# Substitutions in an antibody Fv against a bacterial Se/S carrier-like protein

The target is a bacterial putative Se/S carrier protein-like domain-containing protein.

Target sequence: MNAQQYCVFLFPSVSYVLKAEKILKDRKIDHKLIPVPRQISADCGVCLRIAVDQQEIVVGMLQGTADWESMVLL

Starting Fv, numbered sequentially along each chain: VH: QVQLVQSGAEVKKPGASVKVSCKASGYTFTDGWMHWVRQAPGQGLEWMGRIVPEDGYTKYAPRLQDRVTMTRDTSTSTVYMELSSLRSEDTAVYYCAREANNNGLDYWGQGTTVTVSS VL: DVVMTQSPLSLPVTLGQPASISCKSSQSISNSNSKWGLHWFQQRPGQSPRRLIYKVSNRASGVPDRFSGSGSGTDFTLKISRVEAEDVGVYYCMQRLQYPITFGQGTRLEIK

In silico complex, binder last:
């Protein structure tokens, strides 16, 4: 069984996260909003999880509209 | 066309604070993020933190977060970096640098020399 | 923190000869389908840094085509095909995948 590899995008605020999610929903990109994992940041918050192989497409969709703060491989 | 113009050189004593300004022009101030990077004499570059001018949200380097404060004034298109409890090792050139579209730090200010000496 | 290690730290080059600068990250910052985490800067003597290459391989506006960037995973390279006198300065790589942003130590390019 091959496990799906994921990455998460962190954003400056919830407003950015919601903008990003709307873009991905409109473009039918599979994603999930998850709590920021503790190993990534002690800050409370929500981040956007996607499959690793969609990183470049998603970055292109978000650029200029919902710029991201960090991207971390899980 | 994009310009970042910083305030002039500062000489401070240990324990004092310094506040450096960075005035942006040639673009919509709220469309980019502003970073601060410093460079001690003869040394490399150290990232200090970043402010999002649209909402004022900041993120600081962990080594500095207890001493650094970044603010902005959208009416004057200016970002400020304040460093408190200065030490001799804070002697450096301080740069503001813009980030647009996650494309790295595309424009840099001219630098502000801060000298901390007794 | 992601540590960026450059080599060499000092690079004397004869005019007109190629130069190559390595930058290695302590953890992967790109893969074969993505190049967003690594940027290169040039700092000429007495000047502010300027963006040279962004997202691994994209030349910034006004940067001559003798500069190129490549790499993936943890290994990245900046190349100058034919060094000119104006290329003297210090070159830094920077990872921007996650905070804190970190730079390599710098590579001082000099004409010998």
């Amino acid at each position: 069984m091959n496990a799906q590899q994921y990455c998460v995008f962190l954003f400056p605020s919830v407003s950015y996260v919601l903008k990003a999610e709307k873009i991905l929903k409109d473009r039918k990109i599979d994603h999930k909003l998850i709590p920021v994992p503790r190993q990534i940041s002690a800050d409370c918050g929500v981040c956007l999880r996607i499959a690793v192989d969609q990183q470049e497409i998603v970055v292109g969709m978000l650029q200029g509209t919902a710029d991201w703060e960090s991207m971390v491989l899980l | 066309q994009v310009q970042l113009v910083q305030s002039g050189a500062e000489v401070k004593k240990p324990g004092a604070s310094v506040k450096v300004s960075c005035k942006a022009s040639g673009y919509t101030f709220t469309d980019g993020w502003m970073h601060w990077v410093r460079q001690a004499p003869g040394q490399g570059l150290e990232w200090m933190g970043r402010i999002v001018p649209e909402d004022g949200y900041t993120k600081y380097a962990p080594r500095l977060q207890d001493r650094v404060t970044m603010t902005r004034d959208t009416s004057t298109s200016t970002v400020y970096m304040e460093l408190s409890s200065l030490r001799s090792e804070d002697t450096a050139v301080y740069y503001c640098a813009r980030e647009a579209n996650n494309n790295g730090l595309d424009y840099w200010g001219q630098g502000t020399t801060v000298t901390v000496s007794s | 923190d992601v540590v960026m290690t450059q080599s060499p730290l000092s690079l004397p080059v004869t005019l007109g000869q190629p130069a190559s600068i390595s930058c290695k990250s302590s953890q992967s910052i790109s893969n074969s389908n993505s190049k967003w985490g690594l940027h290169w800067f040039q700092q000429r003597p007495g000047q502010s840094p300027r963006r040279l290459i962004y997202k691994v391989s994209n030349r910034a506006s006004g940067v001559p085509d003798r500069f190129s960037g490549s790499g993936s995973g943890t290994d990245f390279t900046l190349k100058i095909s034919r060094v000119e006198a104006e290329d003297v300065g210090v070159y830094y790589c920077m990872q921007r995948l996650q905070y804190p942003i970190t730079f390599g130590q710098g590579t001082r390019l000099e004409i010998k």

All structures and binding outcomes here are computed predictions, and none is measured in an experiment.

## Heavy N to K at position 102

Does binding get worse or better with N to K at heavy position 102?

Much worse, the prediction says. Heavy N102 rests against target D67 and W68 and hydrogen bonds to W68, including its backbone. The lysine design has no reliable pose, so it is only an inference that a long, charged side chain fits poorly here.

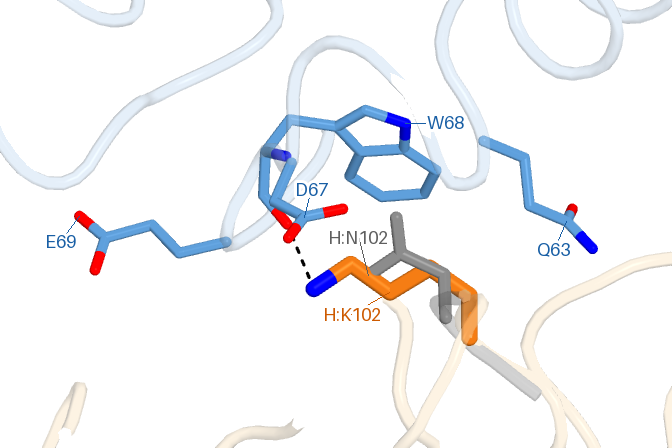
Heavy N (gray) to K (orange) at position 102, with target Q63, D67, W68 and E69 (blue). Only one of the repeated predictions is pictured each time, with dashes for its possible hydrogen bonds; the discussion ignores those that don't recur across predictions.

## Heavy R to K at position 50

Briefly, what does R to K at heavy position 50 do to binding?

It is predicted to impair it. Heavy R50 forms a salt bridge with target E69, while the lysine design cannot be placed with confidence. Lysine keeps the positive charge, which suggests that arginine's reach or its broad guanidinium group also matters.

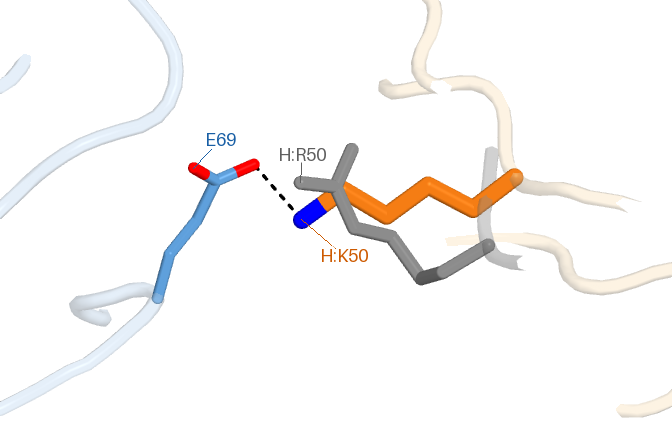
Heavy R to K at position 50, with target E69.

## Heavy K to N at position 59

Would K to N at heavy position 59 tighten or loosen the grip on the target?

Loosen it greatly, as modelled. Heavy K59 makes salt bridges with target D43 and E69. The new pose is uncertain, but a short, neutral asparagine cannot pair charges with either acid, a plausible reason for the loss.

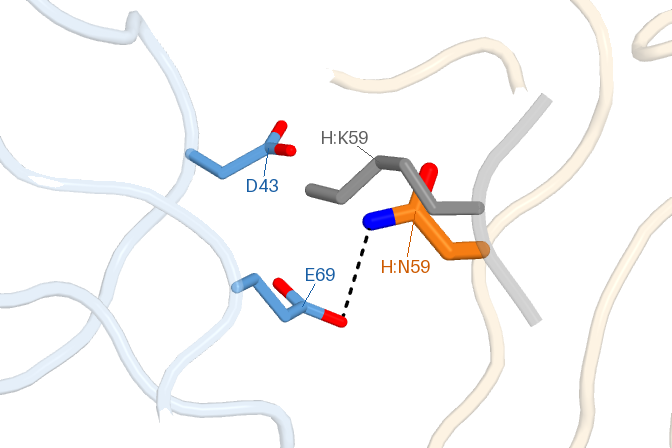
Heavy K to N at position 59, with target D43 and E69.

## Light R to Q at position 96

If R to Q were made at light position 96, would the binder lose grip?

Yes, its predicted grip loosens sharply. Light R96 hydrogen bonds to the backbone of target W68 and E69. Glutamine can also donate hydrogen bonds but may be too short to make these, though no dependable pose is available to check.

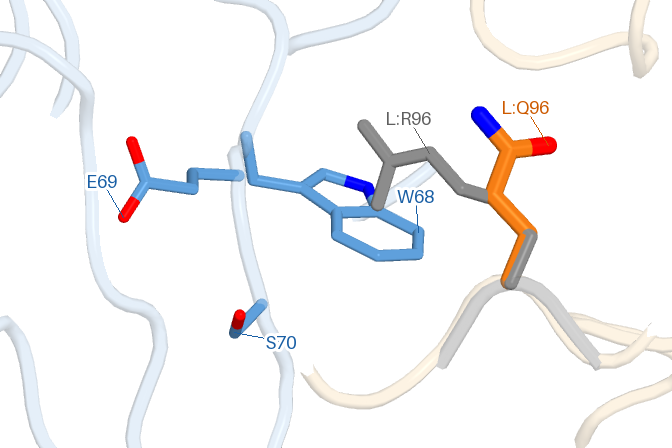
Light R to Q at position 96, laid onto the reference's pose, with target W68, E69 and S70.

## Light Y to M at position 99

Is there any binding benefit from Y to M at light position 99?

Yes, a large predicted benefit. Like the tyrosine, light M99 lies against target E69, and its backbone now hydrogen bonds to target S70. The slimmer, flexible side chain may let the loop settle closer. The gain comes although heavy N101 stops packing against target Q63 and light S34 loses its hydrogen bond to target Q55. This design becomes the reference.

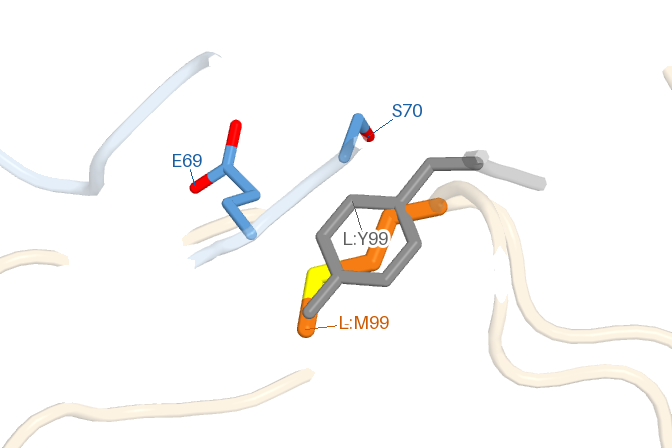
Light Y to M at position 99, with target E69 and S70.

## Light R to L at position 96

Should the design with R to L at light position 96 bind worse than the reference?

Yes, it is expected to bind far worse. Leucine's side chain cannot replace arginine's hydrogen bonds to the backbone of target W68 and E69, and it only grazes E69. New polar contacts, from heavy E54 to target Y16 and K19 and from heavy D55 to target S15, apparently fail to compensate.

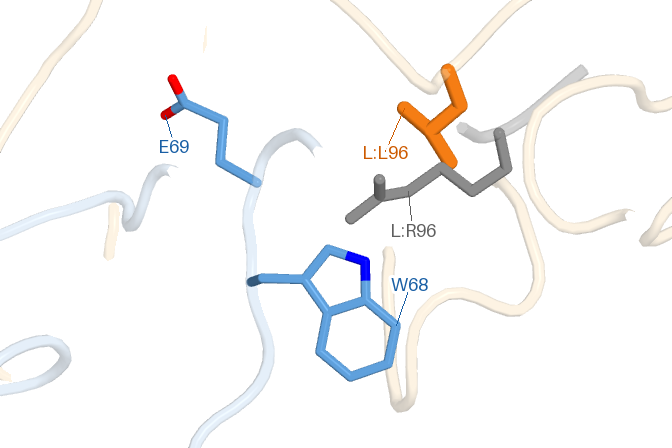
Light R to L at position 96, with target W68 and E69.

## Light R to Y at position 96

Is binding worse or better with R to Y at light position 96?

Much worse, by prediction, and no trustworthy pose emerges. A rigid ring with one hydroxyl probably cannot reproduce arginine's bonds to the backbone of target W68 and E69. With amide, aliphatic and aromatic replacements all faring poorly, the site seems to need arginine's long, charged donor.

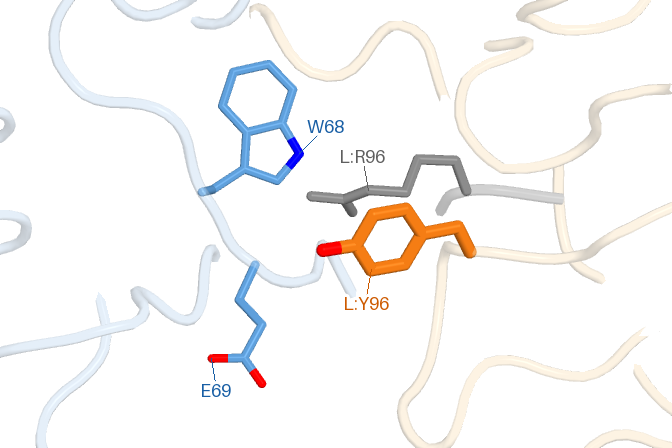
Light R to Y at position 96, with target W68 and E69.

## Heavy K to H at position 59

In short, how does K to H at heavy position 59 affect binding?

It impairs predicted binding. Histidine still packs against target E69, but a hydrogen bond to that residue replaces lysine's salt bridges with target D43 and E69. Histidine is mostly uncharged at neutral pH, so this result, like the asparagine one, points to a preference for positive charge.

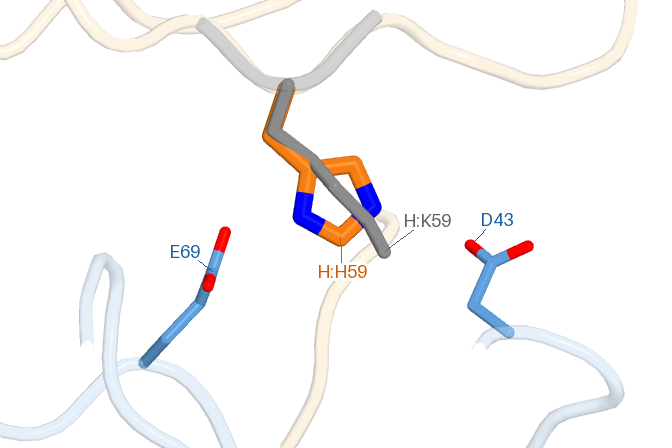
Heavy K to H at position 59, with target D43 and E69.

## Light M to R at position 99

Would M to R at light position 99 tighten or loosen the grip?

Loosen it greatly, in the model. Arginine keeps the packing against target E69 and adds a salt bridge to it, but the backbone hydrogen bond to target S70 disappears. Heavy K59 also loses its own bridge to E69, so the added charge may merely displace an existing partner.

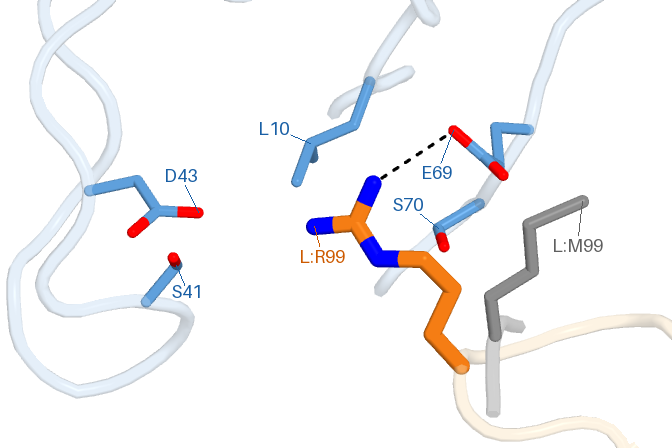
Light M to R at position 99, with target L10, S41, D43, E69 and S70.

## Light N to I at position 31

With N to I at light position 31, would the binder lose grip?

No, its predicted grip tightens. Asparagine offers a hydrogen bond to target Q55. Isoleucine bonds to Q55 through its backbone and packs against target Q55 and L73, suggesting that this partly nonpolar patch suits a hydrophobic side chain. Light S34 also regains its bond to target Q55. The losses include the bridge from heavy K59 to target D43, which therefore looks dispensable. This design becomes the reference, with light M99 retained.

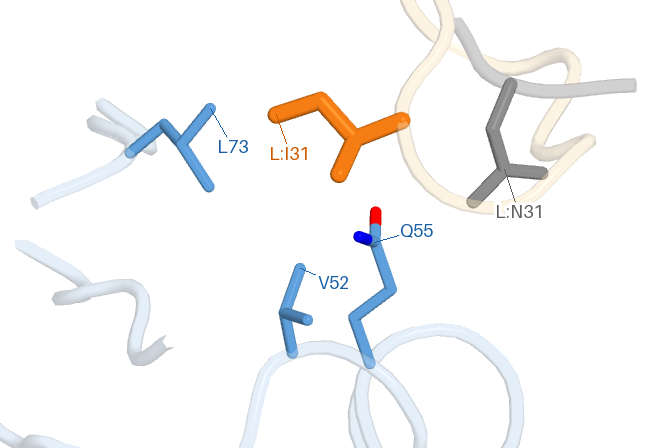
Light N to I at position 31, with target V52, Q55 and L73.

## Heavy N to Q at position 102

Does N to Q at heavy position 102 bring any binding benefit?

None, it is a predicted liability. Glutamine preserves the packing against target D67 and W68 and the bond to the W68 backbone. However, backbone hydrogen bonds from heavy N101 to target D67 and from light I31 to target Q55 are lost. One extra methylene may be enough to shift the fit.

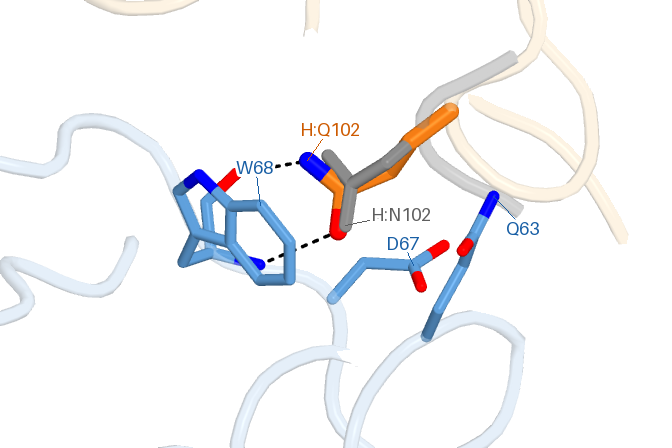
Heavy N to Q at position 102, with target Q63, D67 and W68.

## Heavy R to L at position 50

Should R to L at heavy position 50 leave binding weaker than in the reference?

Yes, weaker binding is expected. Arginine touches target P12 and forms a salt bridge with target E69, whereas leucine makes no lasting contact. Heavy Y57 picks up contacts with both residues, but a neutral tyrosine seems an inadequate stand-in for the charge pair.

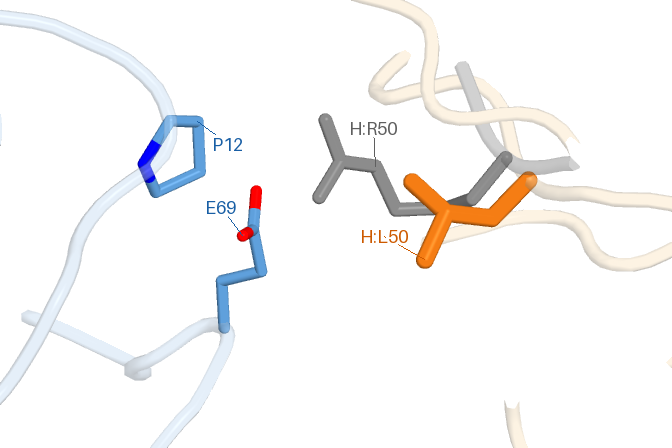
Heavy R to L at position 50, with target P12 and E69.

## Heavy N to R at position 102

Does binding become worse or better with N to R at heavy position 102?

Much worse, as computed. Arginine still packs against target W68 and bonds to its backbone, but gives up target D67. Heavy W33 also loses target Y16, although heavy E54 gains a salt bridge with target K19. Again, a longer side chain appears to unsettle its surroundings.

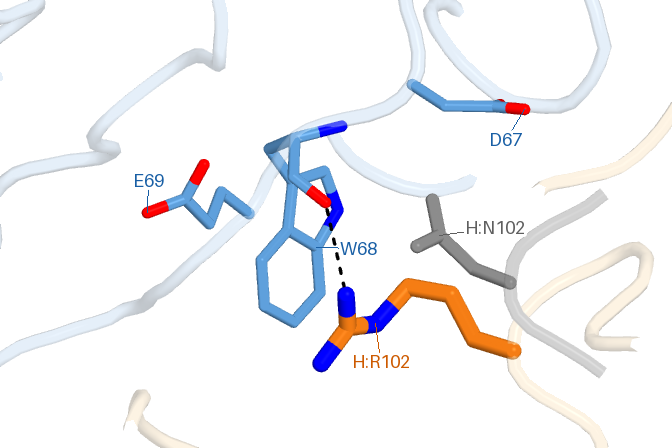
Heavy N to R at position 102, with target D67, W68 and E69.

## Heavy N to W at position 102

Briefly, what does N to W at heavy position 102 mean for binding?

A severe predicted impairment. Tryptophan keeps the contacts with target D67 and W68 and adds packing against target E69. Yet hydrogen bonds vanish from heavy N101 to target Q63, and from light I31 and S34 to target Q55. Its bulk probably buys local contact at the expense of the wider interface.

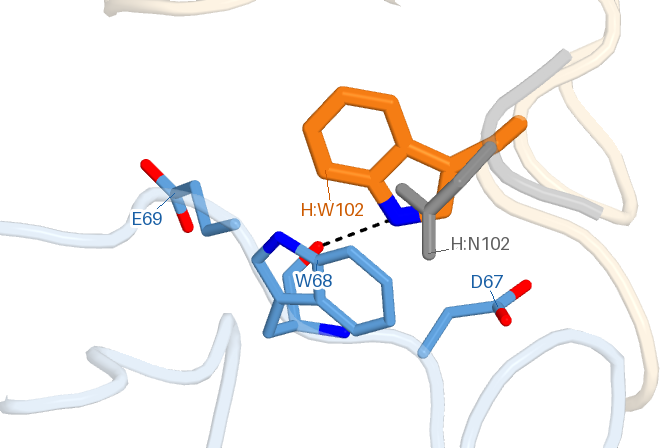
Heavy N to W at position 102, with target D67, W68 and E69.

## Heavy D to Q at position 55

Would D to Q at heavy position 55 tighten or loosen the grip?

Neither, the prediction suggests. Aspartate only brushes target S13 and Y16, and glutamine only brushes Y16, so little seems to depend on this side chain. Some contacts around target P12 and Y16 rearrange without evident net effect, and the reference stands.

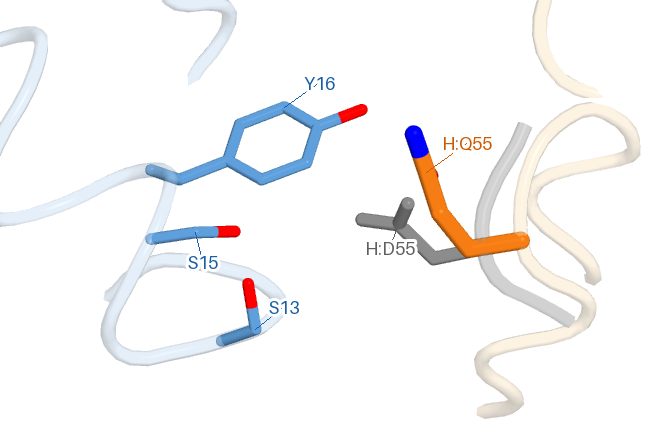
Heavy D to Q at position 55, with target S13, S15 and Y16.

## Light L to F at position 97

If L to F were made at light position 97, would the binder lose grip?

Yes, its modelled grip loosens. Light L97 packs against target M71, and their backbones share a hydrogen bond. Phenylalanine loses that bond and merely skims target E69, S70 and M71. The ring may be too bulky to let the backbones meet.

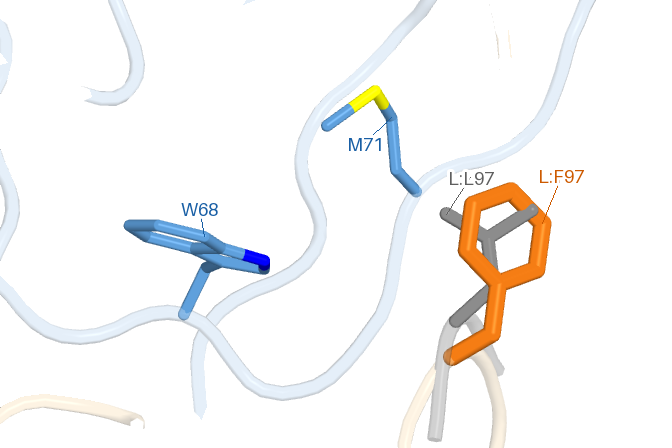
Light L to F at position 97, with target W68 and M71.

## Light L to H at position 97

Any binding benefit from L to H at light position 97?

None, it is computed to be a liability. Histidine hydrogen bonds to the backbone of target M71 but lacks leucine's packing, and light I31 loses its hold on target Q55. Together with the phenylalanine result, this suggests that an aliphatic side chain fits here better than a ring.

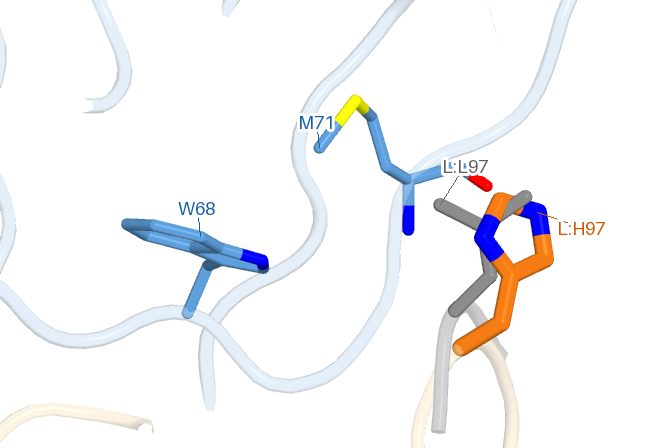
Light L to H at position 97, with target W68 and M71.

## Heavy Y to S at position 57

Should the design with Y to S at heavy position 57 bind worse than the reference?

No, it is predicted to bind better. Tyrosine leans on target S13, while serine hardly reaches target P12 or S13, so its own contacts do not explain the gain. Removing the ring may let the loop adjust: heavy E54 gains a salt bridge with target K19, though heavy W33 loses a hydrogen bond to target Y16 and heavy R50 leaves target P12. This design becomes the reference.

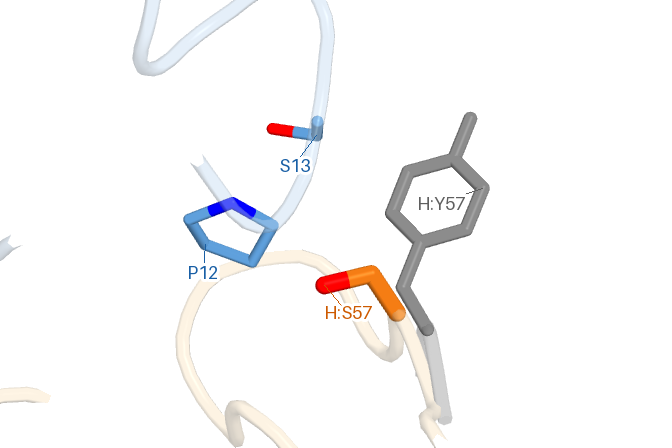
Heavy Y to S at position 57, with target P12 and S13.

## Light M99, light I31 and heavy S57 together

The best design carries Y to M at light position 99, N to I at light position 31 and Y to S at heavy position 57. It is predicted to bind far better than the start, with a confidently modelled interface.

Its sequence: VH: QVQLVQSGAEVKKPGASVKVSCKASGYTFTDGWMHWVRQAPGQGLEWMGRIVPEDGSTKYAPRLQDRVTMTRDTSTSTVYMELSSLRSEDTAVYYCAREANNNGLDYWGQGTTVTVSS VL: DVVMTQSPLSLPVTLGQPASISCKSSQSISISNSKWGLHWFQQRPGQSPRRLIYKVSNRASGVPDRFSGSGSGTDFTLKISRVEAEDVGVYYCMQRLQMPITFGQGTRLEIK

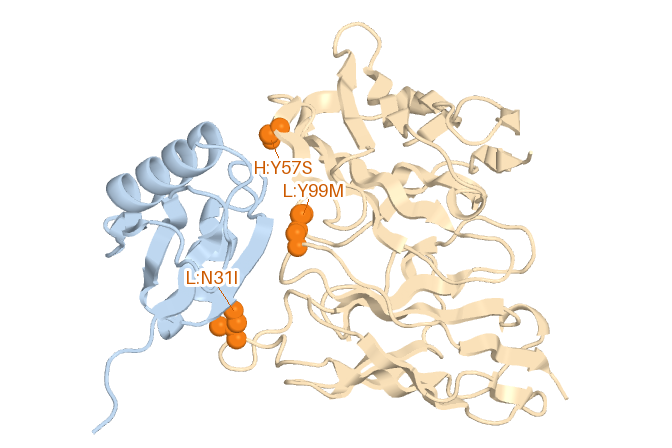
The whole final complex, with the target pale blue, the binder pale orange and the substituted side chains as orange spheres.

The predictions favor a binder that holds the target's stretch from D67 to M71, often by its backbone. That means arginine at light 96 for backbone hydrogen bonds, a compact asparagine at heavy 102 beside target W68, and leucine at light 97 against target M71. Target E69 is best served by the positive charges of heavy R50 and K59. Heavy W33 and light W36 supply broad aromatic packing, although no substitution tests them.

Around this core, the predictions favor a flexible, uncharged methionine at light 99, a hydrophobic isoleucine at light 31 and a small serine at heavy 57, while heavy 55 accepts aspartate or glutamine. They disfavor enlarging heavy 102, putting a ring at light 97, replacing heavy R50, heavy K59 or light R96, and crowding target E69 with another positive charge at light 99.